# Designing a minibinder against a protein-disulfide reductase

The target is protein-disulfide reductase from Planoprotostelium fungivorum.

Target sequence: MSETIKVPTLIEISTDDLQGKIIAVYFSAHWCGPCRQFTPLLIATYQKLKEEGKPFEVVFISNDKDQAGFKSYFSKMPWKAVDFADEERRDAIGDKLHLKGLPTLIVLNSEGKVLSKNGQPDVTKLKEKAFDVWSTTEPKEKGDCIVS

Starting binder: MTLREYLEKGRFPVKSKEEAKRVLKKAGIELNENFDEDEDDFAYDLGKDDDYNYFLYKDPDYGYFMTRNKRQ

In silico complex, binder last:
């Protein structure tokens, strides 16, 4: 089992892990066919962003049915996950982010604010270039007072 | 550049499972005996060394590629 994240603010990881990173929260399960199709694309995208030195992290929130399913699926992932045993935390994150189906990728800035609720289509269409779109998105920006 | 140095930076593209196996064997990485038949349709646990597990993935857009995950 990799690193575990607590949820007082959606995602609680060490300060070093969060500083300046875009964080993609990945809801997925091994029994989910579309998830298994998307996961290798997300892995390739993640590795490409790592090659480019981009500050990007993925946190897997499992919807697997038991620990064995989670362990098998997560072993093939290069990123972090919420502890499967902490069902309360996994459910709370899903509720907070209004999870409706799988796979779902929700992209947050380093402050935990949503940059995209459509991360799966973003990655499918743009691959690693999705990062440039996410990094320039301002969910709280009014847009009328940037310059001048 | 060695396979391990390449994989430290990211993914390693390959053309097939057979190429992936050859690359791992050349690098002295122990291949898993049971990898072939019961893998998921997207990922194969190809082998390991002291610190890492090595995986082959298949994606319609990226084709076949390998990565490694650190064991903890």
């Amino acid at each position: 089992m990799s690193e575990t994240i607590k949820v007082p603010t959606l995602i609680e990881i060490s300060t070093d892990d969060l500083q300046g990173k875009i964080i993609a929260v990945y809801f997925s399960a091994h029994w989910c066919g579309p998830c298994r199709q998307f996961t290798p694309l997300l892995i390739a995208t993640y590795q490409k962003l790592k090659e480019e030195g981009k500050p990007f992290e993925v946190v897997f929130i499992s919807n697997d049915k038991d620990q064995a399913g989670f362990k098998s699926y997560f072993s093939k992932m290069p990123w972090k996950a919420v502890d499967f045993a902490d069902e309360e935390r996994r459910d709370a994150i899903g509720d907070k982010l209004h999870l409706k189906g799988l796979p779902t990728l929700i992209v947050l800035n380093s402050e935990g604010k949503v940059l995209s609720k459509n991360g799966q289509p973003d990655v499918t269409k743009l691959k690693e270039k999705a990062f440039d779109v996410w990094s320039t998105t301002e969910p709280k920006e009014k847009g009328d007072c940037i310059v001048s | 550049m060695t396979l391990r140095e390449y994989l430290e930076k990211g993914r390693f593209p390959v053309k097939s499972k057979e190429e992936a196996k050859r690359v791992l064997k050349k690098a002295g990485i122990e291949l898993n005996e049971n990898f072939d038949e019961d893998e998921d349709d997207f990922a194969y646990d190809l082998g390991k060394d002291d610190d890492y597990n090595y995986f082959l993935y298949k994606d319609p857009d990226y084709g076949y590629f390998m990565t490694r995950n650190k064991r903890q």

All structures and binding outcomes here are computational predictions, and none has been measured.

## Round 1: Position 58

Following mutation of binder lysine 58 to arginine, the target is predicted to be bound about as well as by the starting design. Either side chain only grazes target Pro40, so exchanging one long positive residue for another changes little. The starting design remains the template, the best design so far, on which each round builds.

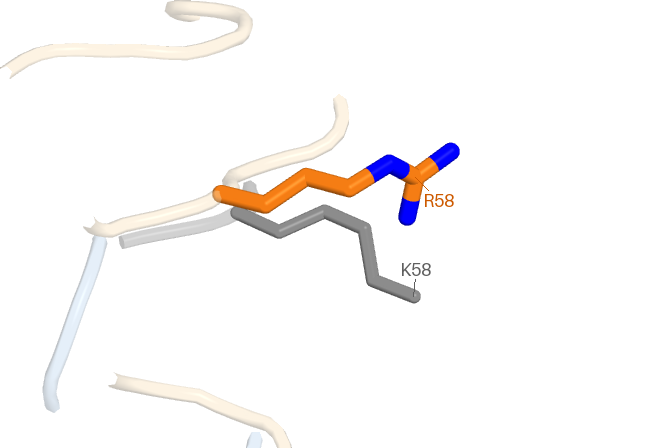
Lysine 58 to arginine, with no target residue near enough to draw; close-ups show old side chains in gray, new ones in orange and target residues in blue. Only one of the repeated predictions is pictured each time, with dashes for its possible hydrogen bonds; the text follows the consensus of the predictions, so the two can differ.

## Round 2: Positions 40, 42 and 47

With aspartate 40 to glutamate, phenylalanine 42 to aspartate and glycine 47 to phenylalanine, the binder is expected to bind less tightly. The variant cannot be placed reliably on the target and is dropped. In the template, binder Asp40 and Gly47 make no lasting contact, whereas Phe42 lies against target Arg36, Thr39, Pro40, Tyr73 and Lys76. Replacing that ring with a small charged group is the likeliest cause, though the three mutations cannot be separated.

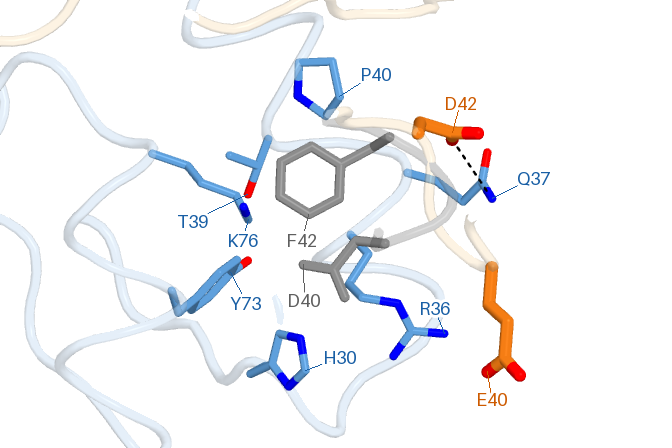
Phenylalanine 42 to aspartate and aspartate 40 to glutamate, near target His30, Arg36, Thr39, Pro40, Tyr73 and Lys76.

## Round 3: Position 39

Following glutamate 39 to arginine, the complex shows impaired predicted binding, and the template stands. The binder's Glu39 has no regular partner, so lost contacts do not explain why the variant's placement becomes uncertain. Possibly this acidic loop suits the positive patch around target Arg36 and Lys76, and reversing a charge weakens the attraction.

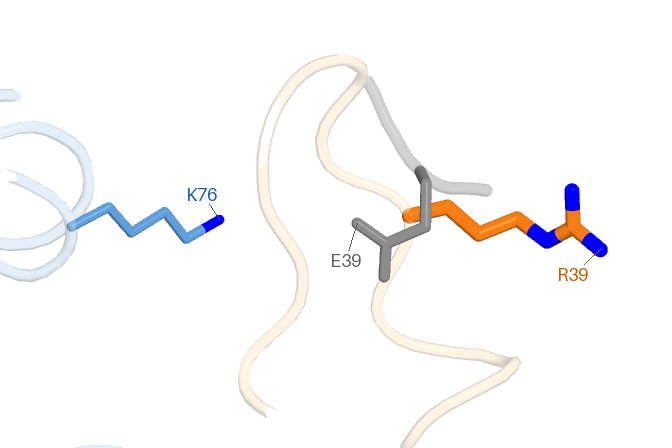
Glutamate 39 to arginine, with target Lys76.

## Round 4: Position 69

The asparagine 69 to alanine variant's computed affinity falls sharply, and it is discarded. Binder Asn69, on the third strand, hydrogen-bonds to the backbone of target Ser75 and Met77. Alanine's methyl group can neither form these bonds nor reach as far, which may be why no dependable binding arrangement emerges.

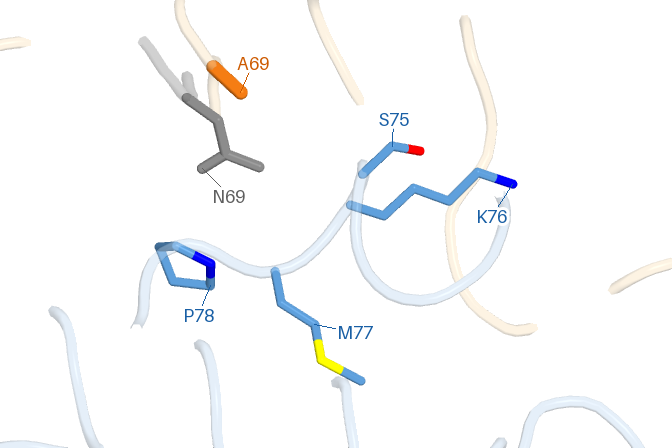
Asparagine 69 to alanine, with target Ser75, Lys76, Met77 and Pro78.

## Round 5: Positions 46, 59 and 67

Here leucine 46 to isoleucine, aspartate 59 to glutamate and threonine 67 to valine together raise predicted binding, and all three enter the template. Binder position 46 stays out of the interface. On the second strand, Asp59 touches only target Leu41, while the longer Glu59 also reaches Pro40. Val67 keeps threonine's contact with target Gln47, with a methyl replacing the hydroxyl. Binder Arg11 loses contact with target Ala44. The added reach at 59 may help, but this round cannot apportion the credit.

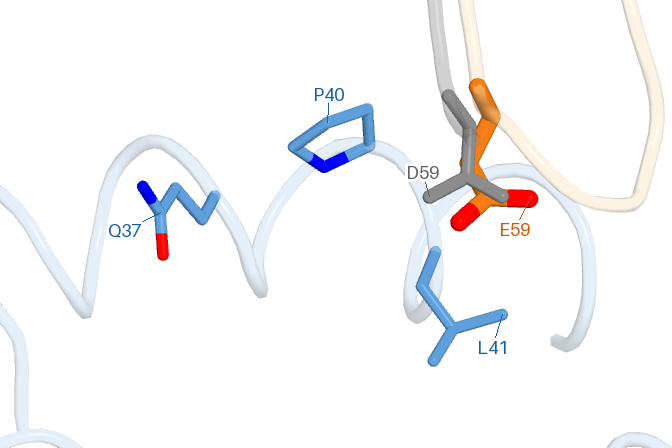
Aspartate 59 to glutamate, with target Gln37, Pro40 and Leu41.

## Round 6: Position 58

Following lysine 58 to arginine on the new template, the target is predicted to be bound about as well as before. Both side chains again merely brush target Pro40. Binder Asn69 loses its hydrogen bond to the backbone of target Met77 at no evident cost. Lysine stays.

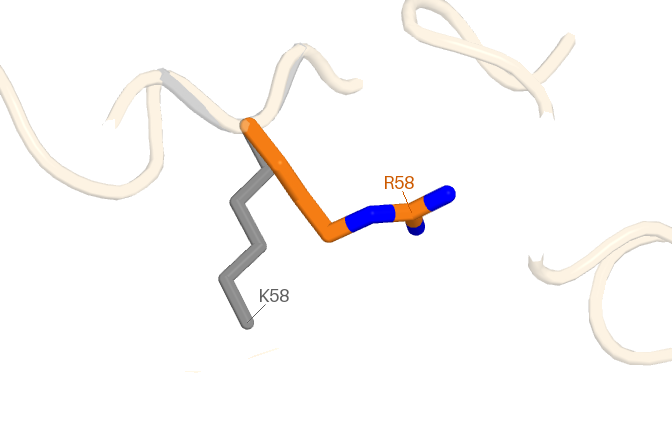
Lysine 58 to arginine, with no target residue within drawing range.

## Round 7: Position 41

With aspartate 41 to glutamine, the binder is expected to bind far less tightly. Binder Asp41, paired with target Arg36 in the starting design, forms a salt bridge with target Lys76 in the template. Neutral glutamine cannot do this, and the variant has no well-defined position on the target. As in round 3, removing negative charge from this loop appears costly, and aspartate is retained.

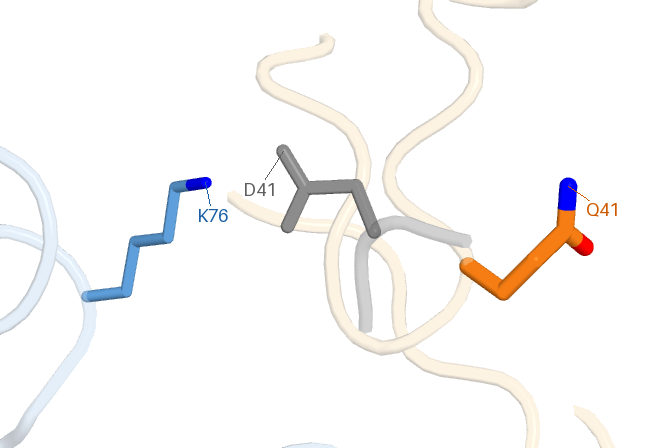
Aspartate 41 to glutamine, with target Lys76.

## Round 8: Position 65

Following phenylalanine 65 to tyrosine, the modelled complex shows severely impaired binding. Binder Phe65, on the third strand, rests against Ile43 and Ala44 of a target helix. Tyrosine adds only a hydroxyl, yet the docking becomes unreliable. The fit is probably too close and nonpolar to accept an extra polar atom, so phenylalanine stays.

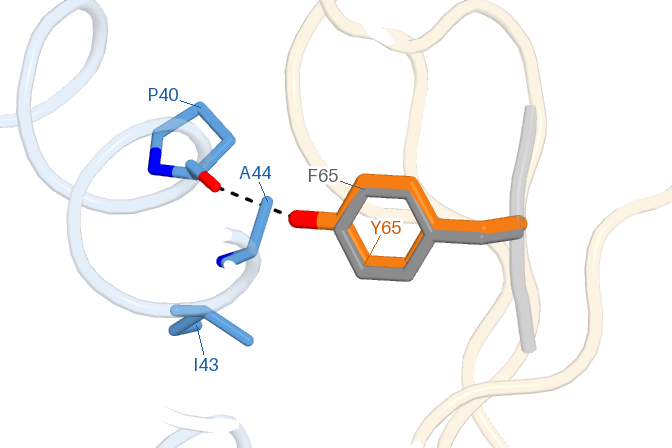
Phenylalanine 65 to tyrosine, with target Pro40, Ile43 and Ala44.

## Round 9: Position 43

The alanine 43 to glutamine variant's predicted affinity drops steeply, and it is set aside. Binder Ala43, on the first strand, sits against target Lys76, as do binder Phe42 and Phe55. No trustworthy complex is found with glutamine, which suggests that this crowded spot has room only for a small side chain.

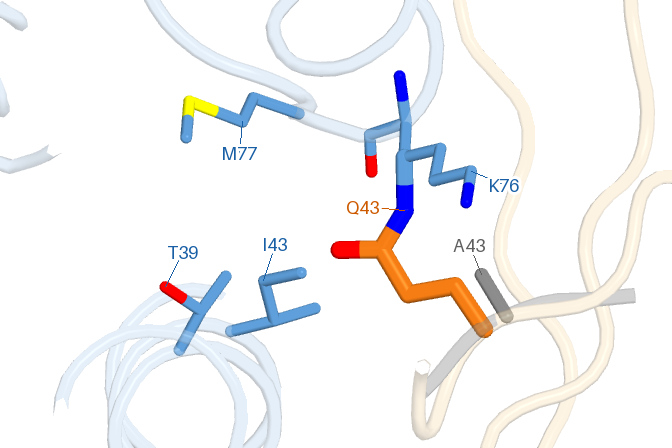
Alanine 43 to glutamine, with target Thr39, Ile43, Lys76 and Met77.

## Round 10: Position 59

Here glutamate 59 to histidine lowers predicted binding, so glutamate remains. Histidine touches the same target residues, Pro40 and Leu41, but binder Tyr62 loses its contact with Leu41. The rigid ring may disturb its neighbor, and the loss of negative charge may also matter.

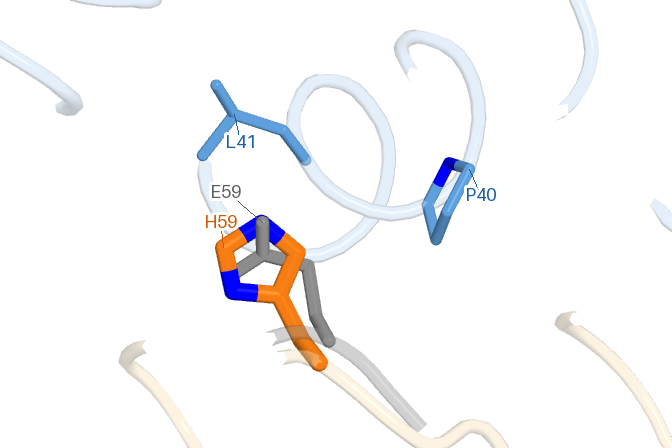
Glutamate 59 to histidine, with target Pro40 and Leu41.

## Round 11: Position 10

Following glycine 10 to valine, the target is predicted to be bound much more weakly than by the template, which is kept. The binder's Gly10 only skims target Gln47 and Glu51, but its neighbors Lys9 and Arg11 both make backbone hydrogen bonds with Glu51. Glycine permits turns and close approaches that branched valine resists. Distortion of this loop could explain why the variant finds no convincing placement.

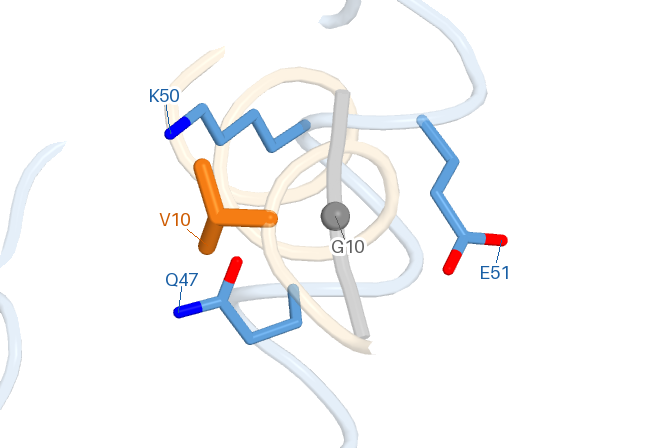
Glycine 10 to valine, laid onto the earlier design's pose, with target Gln47, Lys50 and Glu51.

## Round 12: Position 57

With tyrosine 57 to phenylalanine, the binder is expected to bind about as tightly, and the template is unchanged. Binder Tyr57 contacts target Ile43 and hydrogen-bonds to the backbone of Lys76. Phenylalanine gives up that bond but touches both Ile43 and Pro40, while binder Asn69 gains a bond to the same Lys76 backbone. The hydroxyl seems dispensable, perhaps because these new contacts compensate.

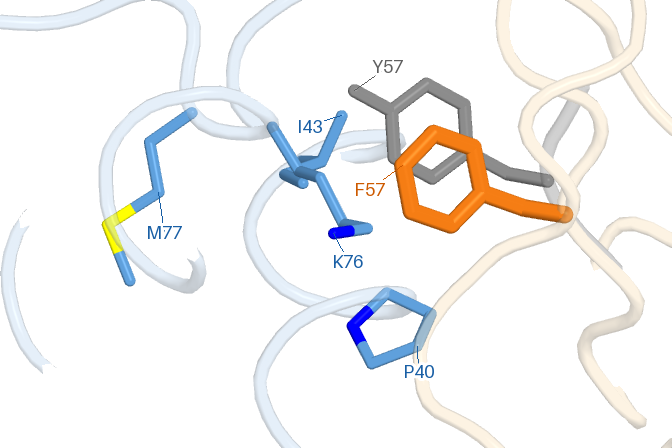
Tyrosine 57 to phenylalanine, with target Pro40, Ile43, Lys76 and Met77.

## Round 13: Position 42

Following phenylalanine 42 to tryptophan, the complex shows improved predicted binding, and this variant becomes the template. Tryptophan keeps the contacts with target Thr39, Pro40, Tyr73 and Lys76, though not Arg36 in this model. Its broader ring plausibly covers the patch more fully.

The surroundings shift too. Binder Asp38 gains a salt bridge with target Lys76, and binder Asp40 touches and hydrogen-bonds to target His30. Binder Glu8 loses a backbone hydrogen bond with target Lys50, and binder Asn69 loses its bonds to target Ser75 and Met77. Those bonds alone may therefore not explain round 4.

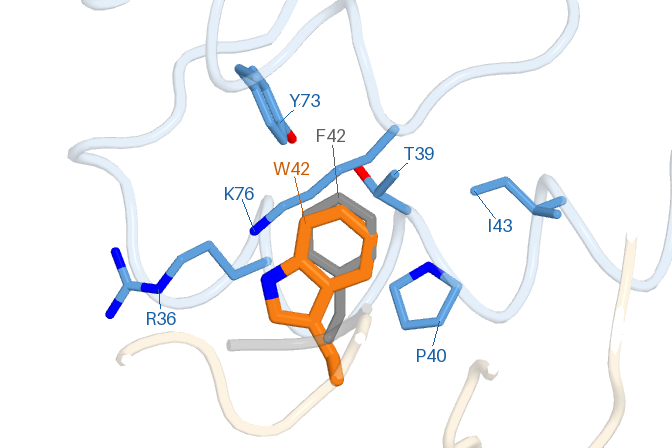
Phenylalanine 42 to tryptophan, with target Arg36, Thr39, Pro40, Ile43, Tyr73 and Lys76.

## Round 14: Position 59

The glutamate 59 to aspartate variant's computed affinity decreases, and glutamate is kept. Aspartate has the same charge but is one carbon shorter, so it touches target Leu41 and misses Pro40. This reverses one mutation from round 5 in isolation, supporting the idea that glutamate's reach contributes to that gain.

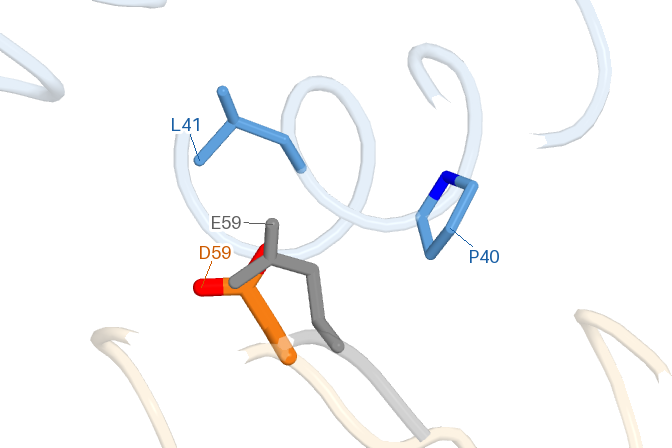
Glutamate 59 to aspartate, with target Pro40 and Leu41.

## Round 15: Position 65

Here phenylalanine 65 to isoleucine greatly lowers predicted binding and is not adopted. The binder's ring no longer covers target Ile43 and Ala44, and the variant cannot be docked with any certainty. Isoleucine is nonpolar but shorter and branched. Together with round 8, this suggests that the site needs both a flat shape and a nonpolar tip.

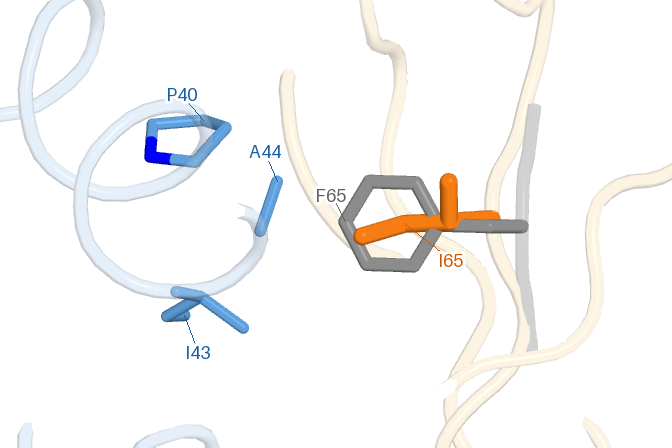
Phenylalanine 65 to isoleucine, with target Pro40, Ile43 and Ala44.

## Round 16: Position 59

Following glutamate 59 to leucine, the target is predicted to be bound far more weakly, so the template holds. Leucine still touches target Pro40 and Leu41, and binder Asn69 gains backbone bonds to target Ser75 and Lys76. However, the binder loses Tyr62's hydrogen bond to target Glu128, Phe65's contact with target Ile43 and Asp40's packing against target His30. Leucine looks suited to its nonpolar neighbors, yet apparently unsettles the wider interface.

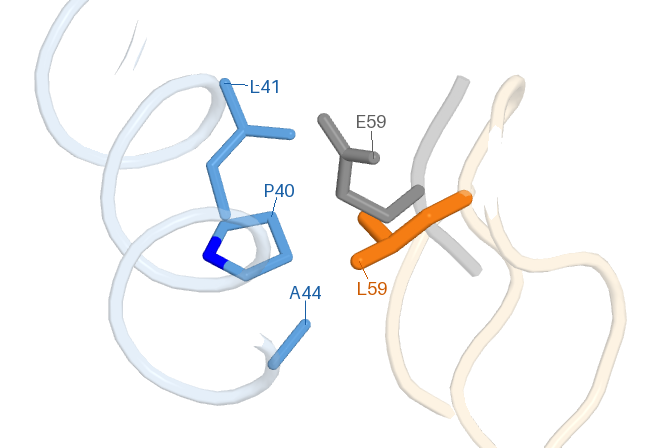
Glutamate 59 to leucine, with target Pro40, Leu41 and Ala44.

## Round 17: Position 59

With glutamate 59 to arginine, the binder is expected to bind much less tightly, and glutamate again stays. Arginine brings bulk and the opposite charge beside target Pro40 and Leu41, and no credible complex results. Across all the substitutions here, the position seems to need both glutamate's length and its negative charge, although no salt bridge accounts for the charge preference.

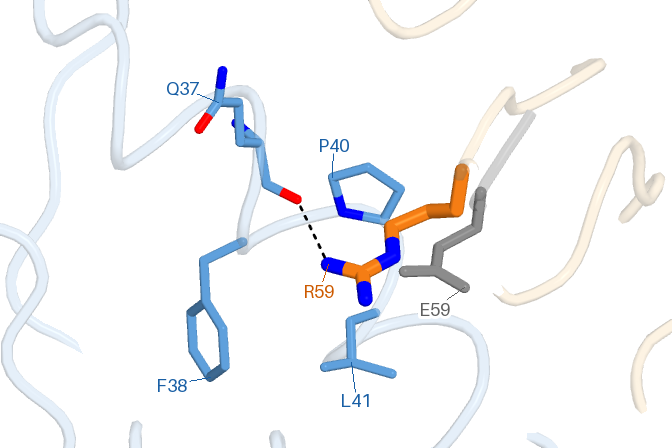
Glutamate 59 to arginine, with target Gln37, Phe38, Pro40 and Leu41.

## Round 18: Position 57

Following tyrosine 57 to tryptophan, the complex shows a large loss of predicted binding, and tyrosine is retained. The binder's Tyr57 fits against target Ile43 and the Lys76 backbone, whereas the tryptophan variant's placement is unresolved. Since phenylalanine is tolerated, the double ring's bulk is a likelier cause than the missing hydroxyl.

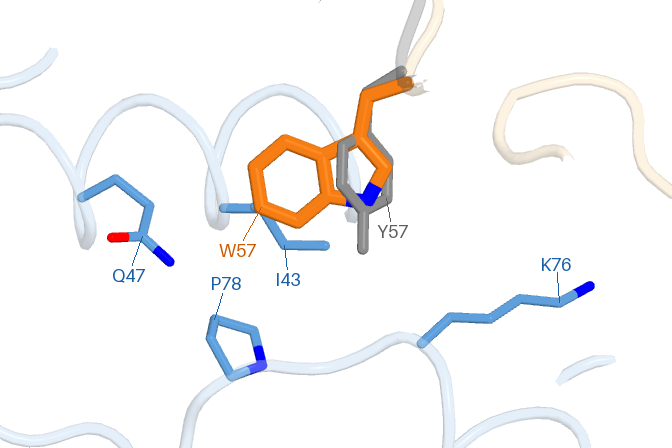
Tyrosine 57 to tryptophan, with target Ile43, Gln47, Lys76 and Pro78.

## Round 19: Position 11

The arginine 11 to leucine variant's predicted affinity increases, and it becomes the template. Binder Arg11 touches target Gln47 but holds its positive charge near target Lys48. Leucine keeps the backbone hydrogen bond with target Glu51 and nestles against Ala44, Gln47 and Lys48. Binder Tyr62 also gains contact with Lys48, while Asp40 no longer rests on target His30. Relieved repulsion and added nonpolar contact probably both contribute.

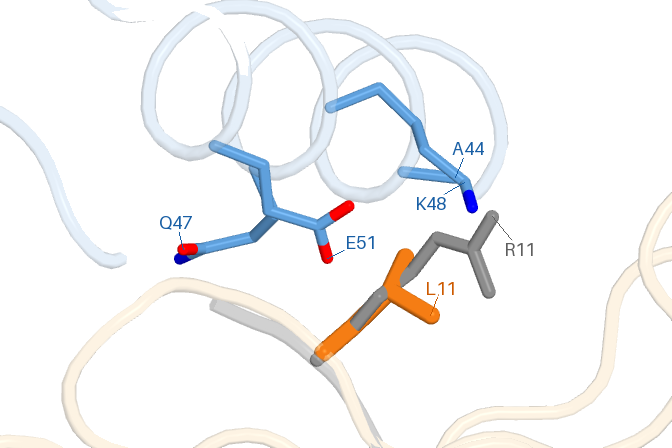
Arginine 11 to leucine, with target Ala44, Gln47, Lys48 and Glu51.

## The resulting design

The best design overall is the round 19 variant. It carries arginine 11 to leucine, phenylalanine 42 to tryptophan, leucine 46 to isoleucine, aspartate 59 to glutamate and threonine 67 to valine. Its interface is modelled with confidence, and it is predicted to bind far better than the starting design.

Final binder: MTLREYLEKGLFPVKSKEEAKRVLKKAGIELNENFDEDEDDWAYDIGKDDDYNYFLYKEPDYGYFMVRNKRQ

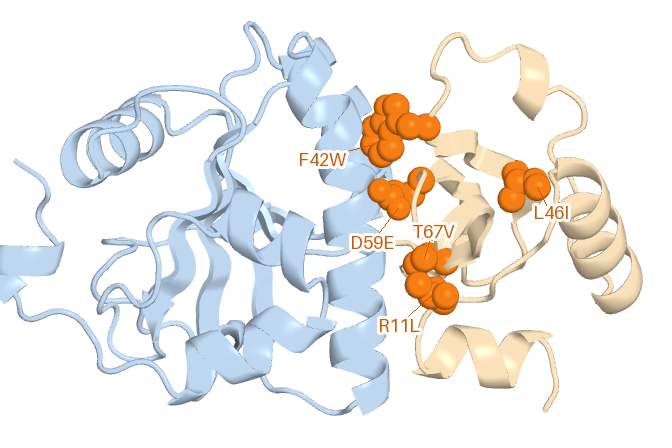
The whole final complex, with the target pale blue, the binder pale orange and side chains that differ from the start as orange spheres.

## What this target wants from a binder

The predictions favor close, largely nonpolar coverage of the target helix bearing Pro40, Leu41, Ile43 and Ala44, with ring size matched to each site. On the binder, that means tryptophan at 42, which also reaches target Tyr73 and Lys76, tyrosine or phenylalanine at 57, and phenylalanine at 65. Glutamate is preferred at 59, and leucine at 11 beside target Lys48.

Around this core, the models favor an acidic loop at binder positions 38 to 41 facing target Arg36 and Lys76, although the salt-bridge pairings vary. They also favor keeping the binder's small Gly10 and Ala43, and its Asn69, which ends up against target Pro78. Binder Phe55 against target Lys76, Asp61 paired with target Lys127, and Tyr62 bonded to target Glu128 persist in the final model but are never varied.

The predictions argue against removing negative charge at binder positions 39, 41 or 59, placing positive charge near target Lys48, enlarging residues 10, 43 or 57, and altering the ring at 65.